# Editing a minibinder against a Chloroflexota metal-binding domain protein

The target was the mycothiol-dependent maleylpyruvate isomerase metal-binding domain-containing protein from Chloroflexota.

Target sequence: MNTKQEALPLLRAEFERWNALLASLSEAQLTSPQLDDGWSIKDAVAHLHAWQQRSVARVQAALAGGEPNYPNLPAELDPETEDVDALNAWFHSQTREQPWPEVYGNWRANFAHLLQLSAQVPDELWLGDERYPWMDGYPLLGVLEGTYEHHQEHWEFLQPVLAGFQP

Starting binder: MLSDEEEREKLLARFLARVAYSARLPLPEEVLLERAERRLRYAQARMRHRGLPPLSEEEAEEARRRARRIIRERR

Predicted complex (target, then binder):
């Protein structure tokens, strides 16, 4: 994907296929810790949601003309930390006890919000390596690319677990 | 504190590690190659943003060759 016009249809398709999958599973299937890291599918969705909140913050900052305000950030971590493992552990600790309907509703609403906000950002603002200093050399399109790839990666990680659900 | 050369090598290593990770996914080779090109471009942009010298043409072509090898020899 090289433009917003290419990225948004791919993200909508990704949202639709995830939504269809998640709606098809029982709560027992969603909360069973069957993934390689000991995570449930619920945990993976909460993890995707936590990173999507940062994606929304970046698109909001581009629209508003400021810096991103990242929610759900631990007090002891630098907002710009490169310690992804520390962030992932923090997000998991904050969400692991959330019930599935809350996790699912949050993920759905946030993904839809990202798509809505992104449609509002003028096309020319998505490109350019140095347009937003807080993107650390990436163009704003990197937000959509990263969101898409992150969902695709977790989609692939789910497949062995889903195959085990078949009678 | 990393020297400029050490920081450039770290960013290149991240680029190649990301290529290797994506190559494990059952994605078409064409998709993986396109992602690798984009990621290399972003690595160079990040070098520029951090005030590091960008890759020479020879270094960039070597990085491309290594990325292509990883993708084509994936397990």
């Amino acid at each position: 994907m090289n433009t917003k016009q290419e990225a948004l249809p791919l993200l909508r398709a990704e949202f639709e296929r995830w939504n269809a999958l998640l709606a098809s599973l029982s709560e027992a299937q969603l909360t069973s810790p069957q993934l390689d890291d000991g995570w449930s599918i619920k945990d993976a969705v909460a993890h995707l949601h936590a990173w999507q909140q940062r994606s929304v913050a970046r698109v909001q900052a581009a629209l508003a003309g400021g810096e991103p305000n990242y929610p759900n950030l631990p007090a002891e971590l630098d907002p710009e930390t490169e310690d992804v493992d520390a962030l992932n552990a923090w997000f998991h600790s904050q969400t692991r006890e959330q019930p599935w309907p809350e996790v699912y509703g949050n993920w759905r609403a946030n993904f839809a919000h990202l798509l809505q906000l992104s449609a509002q950002v003028p096309d020319e603002l998505w490109l350019g390596d140095e347009r937003y200093p807080w993107m650390d050399g990436y163009p704003l399109l990197g937000v959509l690319e990263g969101t898409y790839e992150h969902h695709q990666e977790h989609w692939e990680f789910l497949q062995p677990v889903l195959a085990g659900f078949q009678p | 504190m990393l020297s400029d050369e050490e920081e450039r090598e770290k960013l290149l290593a991240r680029f190649l590690a990301r290529v290797a990770y994506s190559a494990r996914l059952p994605l078409p080779e064409e998709v993986l190659l396109e992602r690798a090109e984009r990621r290399l471009r972003y690595a160079q942009a990040r070098m520029r943003h951090r005030g590091l010298p960008p890759l020479s043409e020879e270094e960039a072509e070597e990085a491309r060759r290594r990325a292509r090898r990883i993708i084509r020899e994936r397990r």

All structures and binding outcomes here came from a predictive model, and none was measured in an experiment.

## The loop after helix 1 and the face of helix 2

With the starting binder as the reference, L27→Y/A45→Y was expected to hurt binding severely. L27, in the binder's loop, had rested against target Q152, and A45, on helix 2, against target D129 and G137. The edited binder could not be placed reliably, so its contacts were unknown. Tyrosine may have been too bulky where alanine lay close to a glycine, but the two edits could not be judged separately.

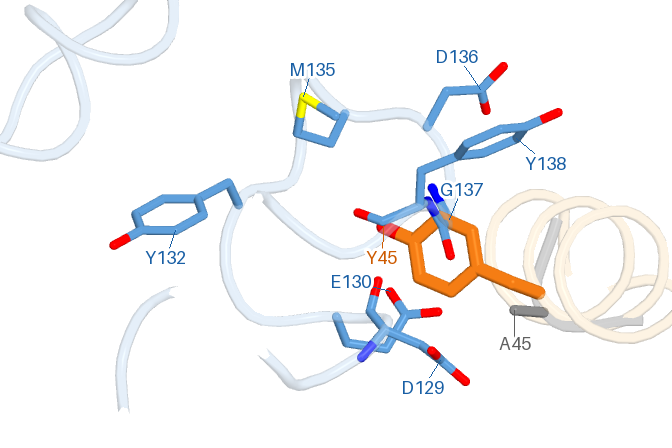
A45→Y laid onto the reference pose near target D129, E130, Y132 and M135 to Y138, with the old side chain gray, the new one orange and target residues blue. Only one of the repeated predictions is pictured each time, with dashes for its possible hydrogen bonds; the discussion ignores those that don't recur across predictions.

L27→T/R50→V gave what was expected to be a much weaker binder. The edits shortened the loop side chain that met target Q152 and removed a helix 2 arginine that formed salt bridges with target E82 and D136. No dependable complex emerged. Valine cannot pair with those acids, a plausible cost, although the loop edit may also have contributed.

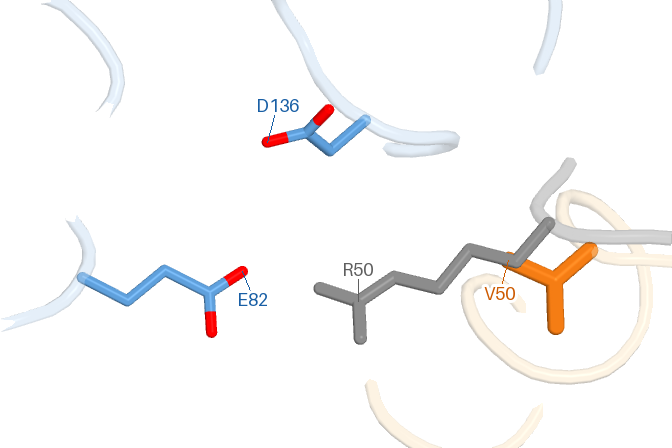
R50→V beside target E82 and D136.

The single edit R48→H was expected to hurt. On helix 2, arginine had made a salt bridge with target D129, whereas histidine only grazed target E130. Shorter and mostly uncharged, histidine was probably a poorer partner for this acidic loop.

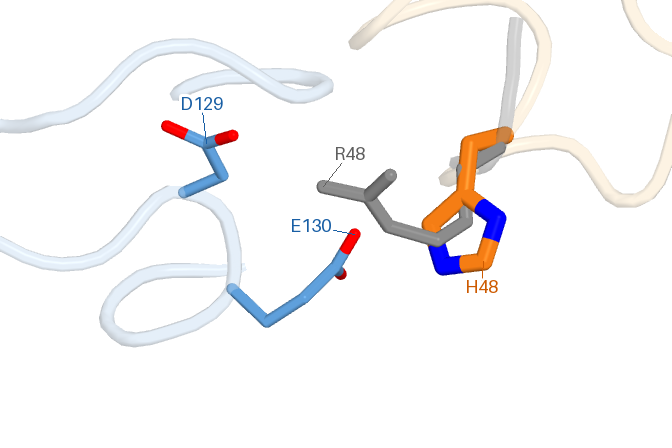
R48→H with target D129 and E130.

The design carrying P26→K/R46→Y was expected to bind far more weakly. In the loop, proline had leaned on target E156, which lysine scarcely reached. On helix 2, tyrosine kept the packing against target D136 and Y138 but lost arginine's salt bridge and backbone hydrogen bond to D136. Binder R50 also lost both salt bridges, and binder H49 left target P133. A new bridge from binder R41 to target D129 evidently did not compensate.

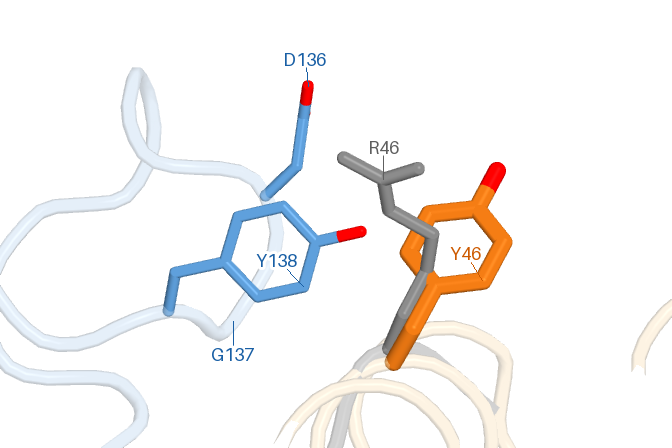
R46→Y next to target D136, G137 and Y138.

R35→Q was expected to hurt greatly. This helix 2 arginine had lain against target E149, formed a salt bridge with it and hydrogen-bonded to target Q152. Glutamine can still make hydrogen bonds, which pointed to charge or reach as the missing property, though the new complex was too uncertain to confirm this.

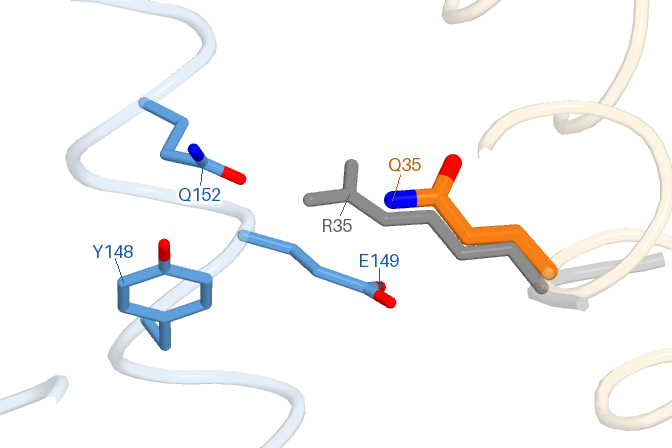
R35→Q among target Y148, E149 and Q152.

A weaker binder was expected from R39→K/A45→T, both on helix 2. Lysine preserved the salt bridge to target E149, while threonine stayed against target G137 but no longer met D129. Binder R48 gained a bridge to target E130, binder H49 lost its hydrogen bond to that residue, and binder L27 left target Q152. These modest substitutions seemed to shift the fit at both ends of the interface, with neither identifiable as the cause.

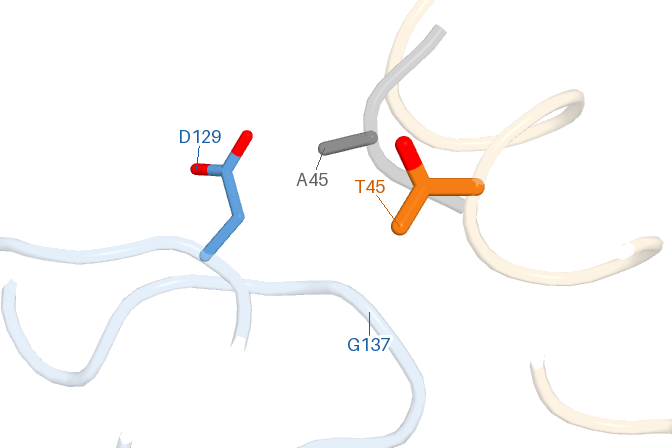
A45→T beside target D129 and G137.

Made alone, R46→Y was expected to hurt badly. Arginine had held target D136 through both its side chain and its backbone, and with tyrosine the model found no trustworthy placement. The edit was therefore damaging even without the lysine at binder position 26, probably because a neutral ring could not replace the charge pair.

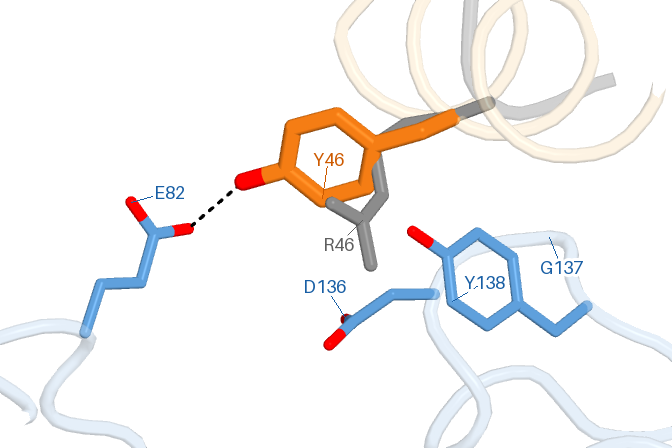
R46→Y near target E82, D136, G137 and Y138.

## Helix 1 and its junction with the loop

E7→R/L25→S was expected to be a much stronger binder and became the reference, so both edits were carried forward. Position 7, on helix 1, had no lasting target contact before or after. In the loop, leucine had rested on target E153 and E156, while serine hydrogen-bonded to E156 and lay against E156 and F157.

Its binder neighbours gained contacts too: Y21 hydrogen-bonded to target H154, S22 did so to target E153, and R24 met target F157. On helix 2, A45 and R48 lost their contacts with target D129, and R46 its bond to the backbone of target D136. The small serine may have let helix 1 settle closer, and the charge reversal at position 7 may have suited the acidic target from a distance. Neither edit was tested alone.

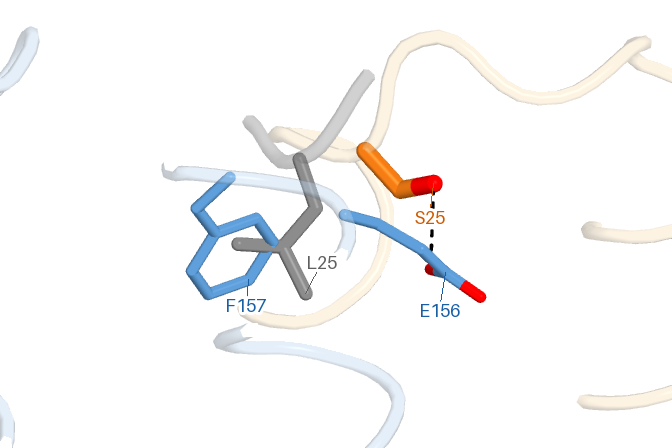
L25→S with target E156 and F157, the earlier binder laid onto the new pose.

S25→D was expected to hurt sharply. Serine had hydrogen-bonded to target E156, and aspartate would bring a negative charge beside that acid and near target E153. Repulsion was a reasonable inference, since the model had placed the binder with either leucine or serine here but could not do so reliably with aspartate.

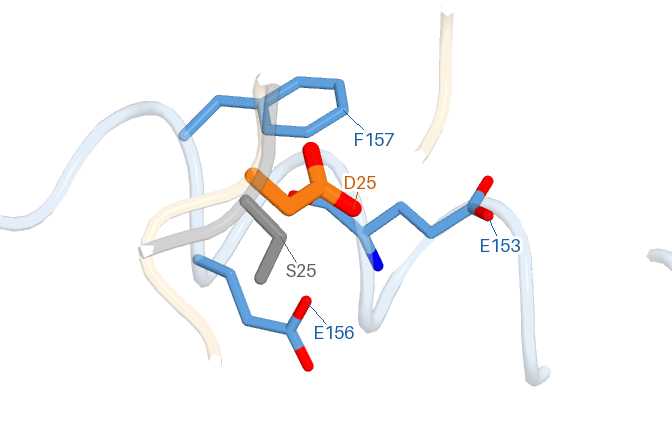
S25→D laid onto the reference pose near target E153, E156 and F157.

## Helix 2 at the target's D136 loop

With R46→F, the design was expected to be a far weaker binder. Phenylalanine still touched target D136 but could not form the salt bridge, and binder R14 lost its bridge to target E82. As with tyrosine, aromatic packing seemed a poor substitute for a positive charge at this position.

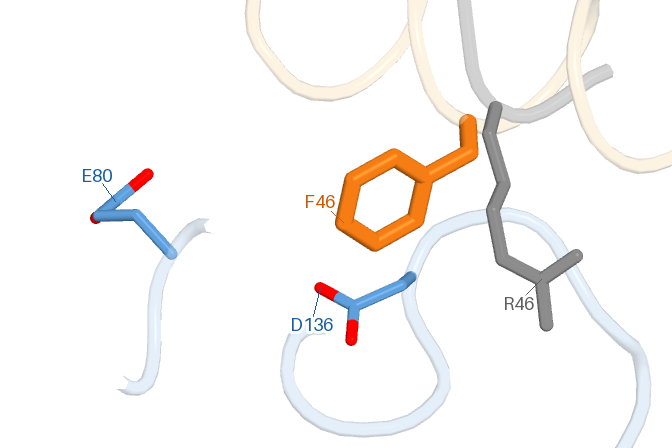
R46→F beside target E80 and D136.

## Around the target's E149 to F157 helix

R24→T, at the end of helix 1, was expected to hurt. In the reference, arginine formed salt bridges with target D36 and D37 and lay against target F157. Threonine lost both bridges and only brushed the ring. Binder R46 regained its backbone bond to target D136 and binder R48 its bridge to target D129, apparently without making up the difference.

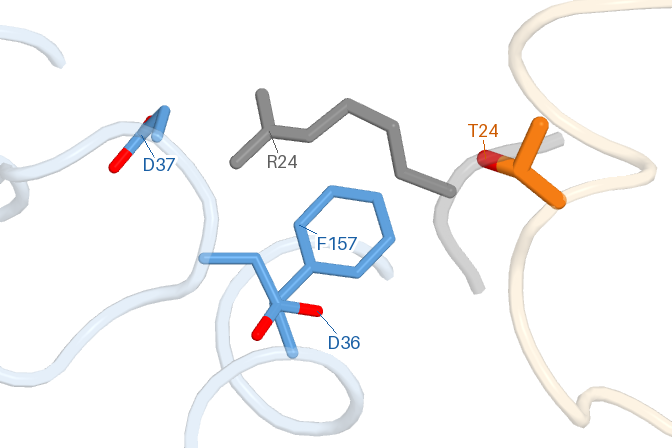
R24→T with target D36, D37 and F157.

Much weaker binding was expected from L27→N/R74→L. The loop leucine now rested on target E156, and R74, on helix 3, made only glancing contact with target D36. Neither replacement kept a consistent target contact. Lost loop packing or reduced positive charge may have mattered, but such small contact changes did not explain so large a drop.

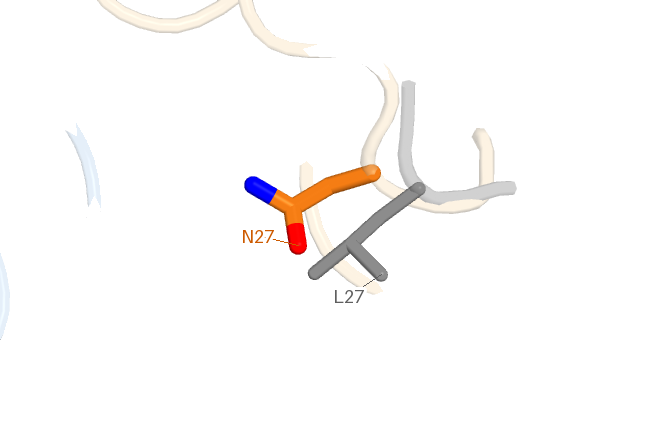
L27→N, the earlier binder laid onto the new pose, with no target residue near enough to draw.

The R24→V design was expected to be a weaker binder. Valine kept the packing against target F157, and binder R46 recovered its backbone bond to target D136, but the bridges to target D36 and D37 were gone. Together with the threonine result, this suggested that arginine's charge and reach added something beyond contact with the ring.

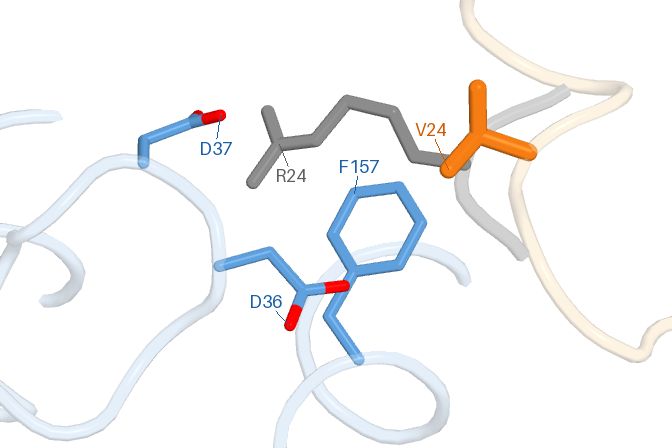
R24→V near target D36, D37 and F157.

R35→M was expected to hurt heavily. In this reference, the helix 2 arginine paired with target E149 and E156, whereas methionine merely rested against E149. Both a polar and a hydrophobic neutral replacement had now fared poorly, making positive charge the likely requirement.

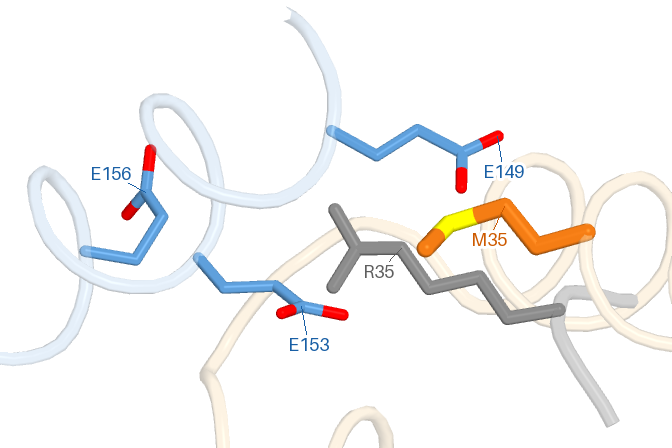
R35→M among target E149, E153 and E156.

P26→G was expected to help, and the design became the reference. Proline had sat against target E156, which glycine hardly contacted, while binder R48 regained its salt bridge to target D129. A more flexible loop may have let both helices seat well. The contacts alone did not settle this, because the same bridge had returned in the less favorable R24→T design.

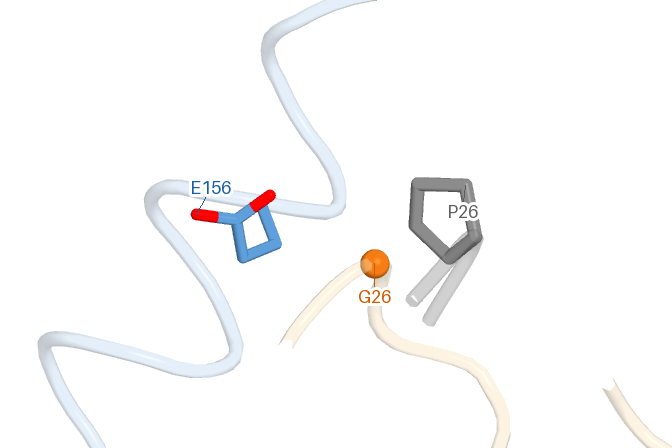
P26→G beside target E156.

## The whole interface

The best design carried E7→R/L25→S/P26→G. Its interface was modelled with confidence, and it was expected to be a much stronger binder than the start.

Final binder: MLSDEERREKLLARFLARVAYSARSGLPEEVLLERAERRLRYAQARMRHRGLPPLSEEEAEEARRRARRIIRERR

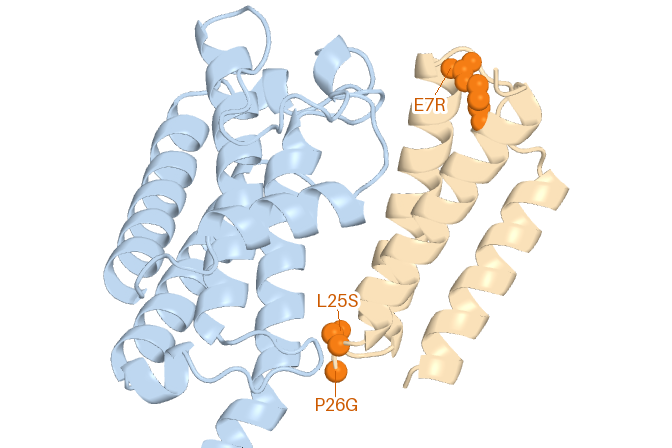
The final complex, with the target pale blue, the binder pale orange and the side chains that differ from the start as orange spheres.

The predictions favored a binder that met this acidic surface with long, positive side chains. The clearest cases were binder R35, facing target E149, and binder R46, facing target D136. Arginine was also preferred to the alternatives tried at binder positions 24 and 48, although the final model showed R24 only against target F157. Further salt bridges, never tested in isolation, joined binder R18, R38 and R39 to the target's E145, E149 and E153 patch, and binder R50 to target E82 and D136.

Three unedited binder rings supplied packing and hydrogen bonds: Y21 at target E153, H154 and F157, Y42 at target Y138, P139 and E145, and H49 around target E130 to G137. In the binder's loop, the favored combination was a small hydrogen-bonding serine at 25, glycine at 26 and the original leucine at 27, accompanied by arginine at 7 on helix 1.

The predictions argued against an acid at binder position 25, aromatic rings at 46 and neutral side chains at 24 or 35. Enlarging binder A45 or replacing L27 also looked unfavorable, though those changes were only tried alongside other edits.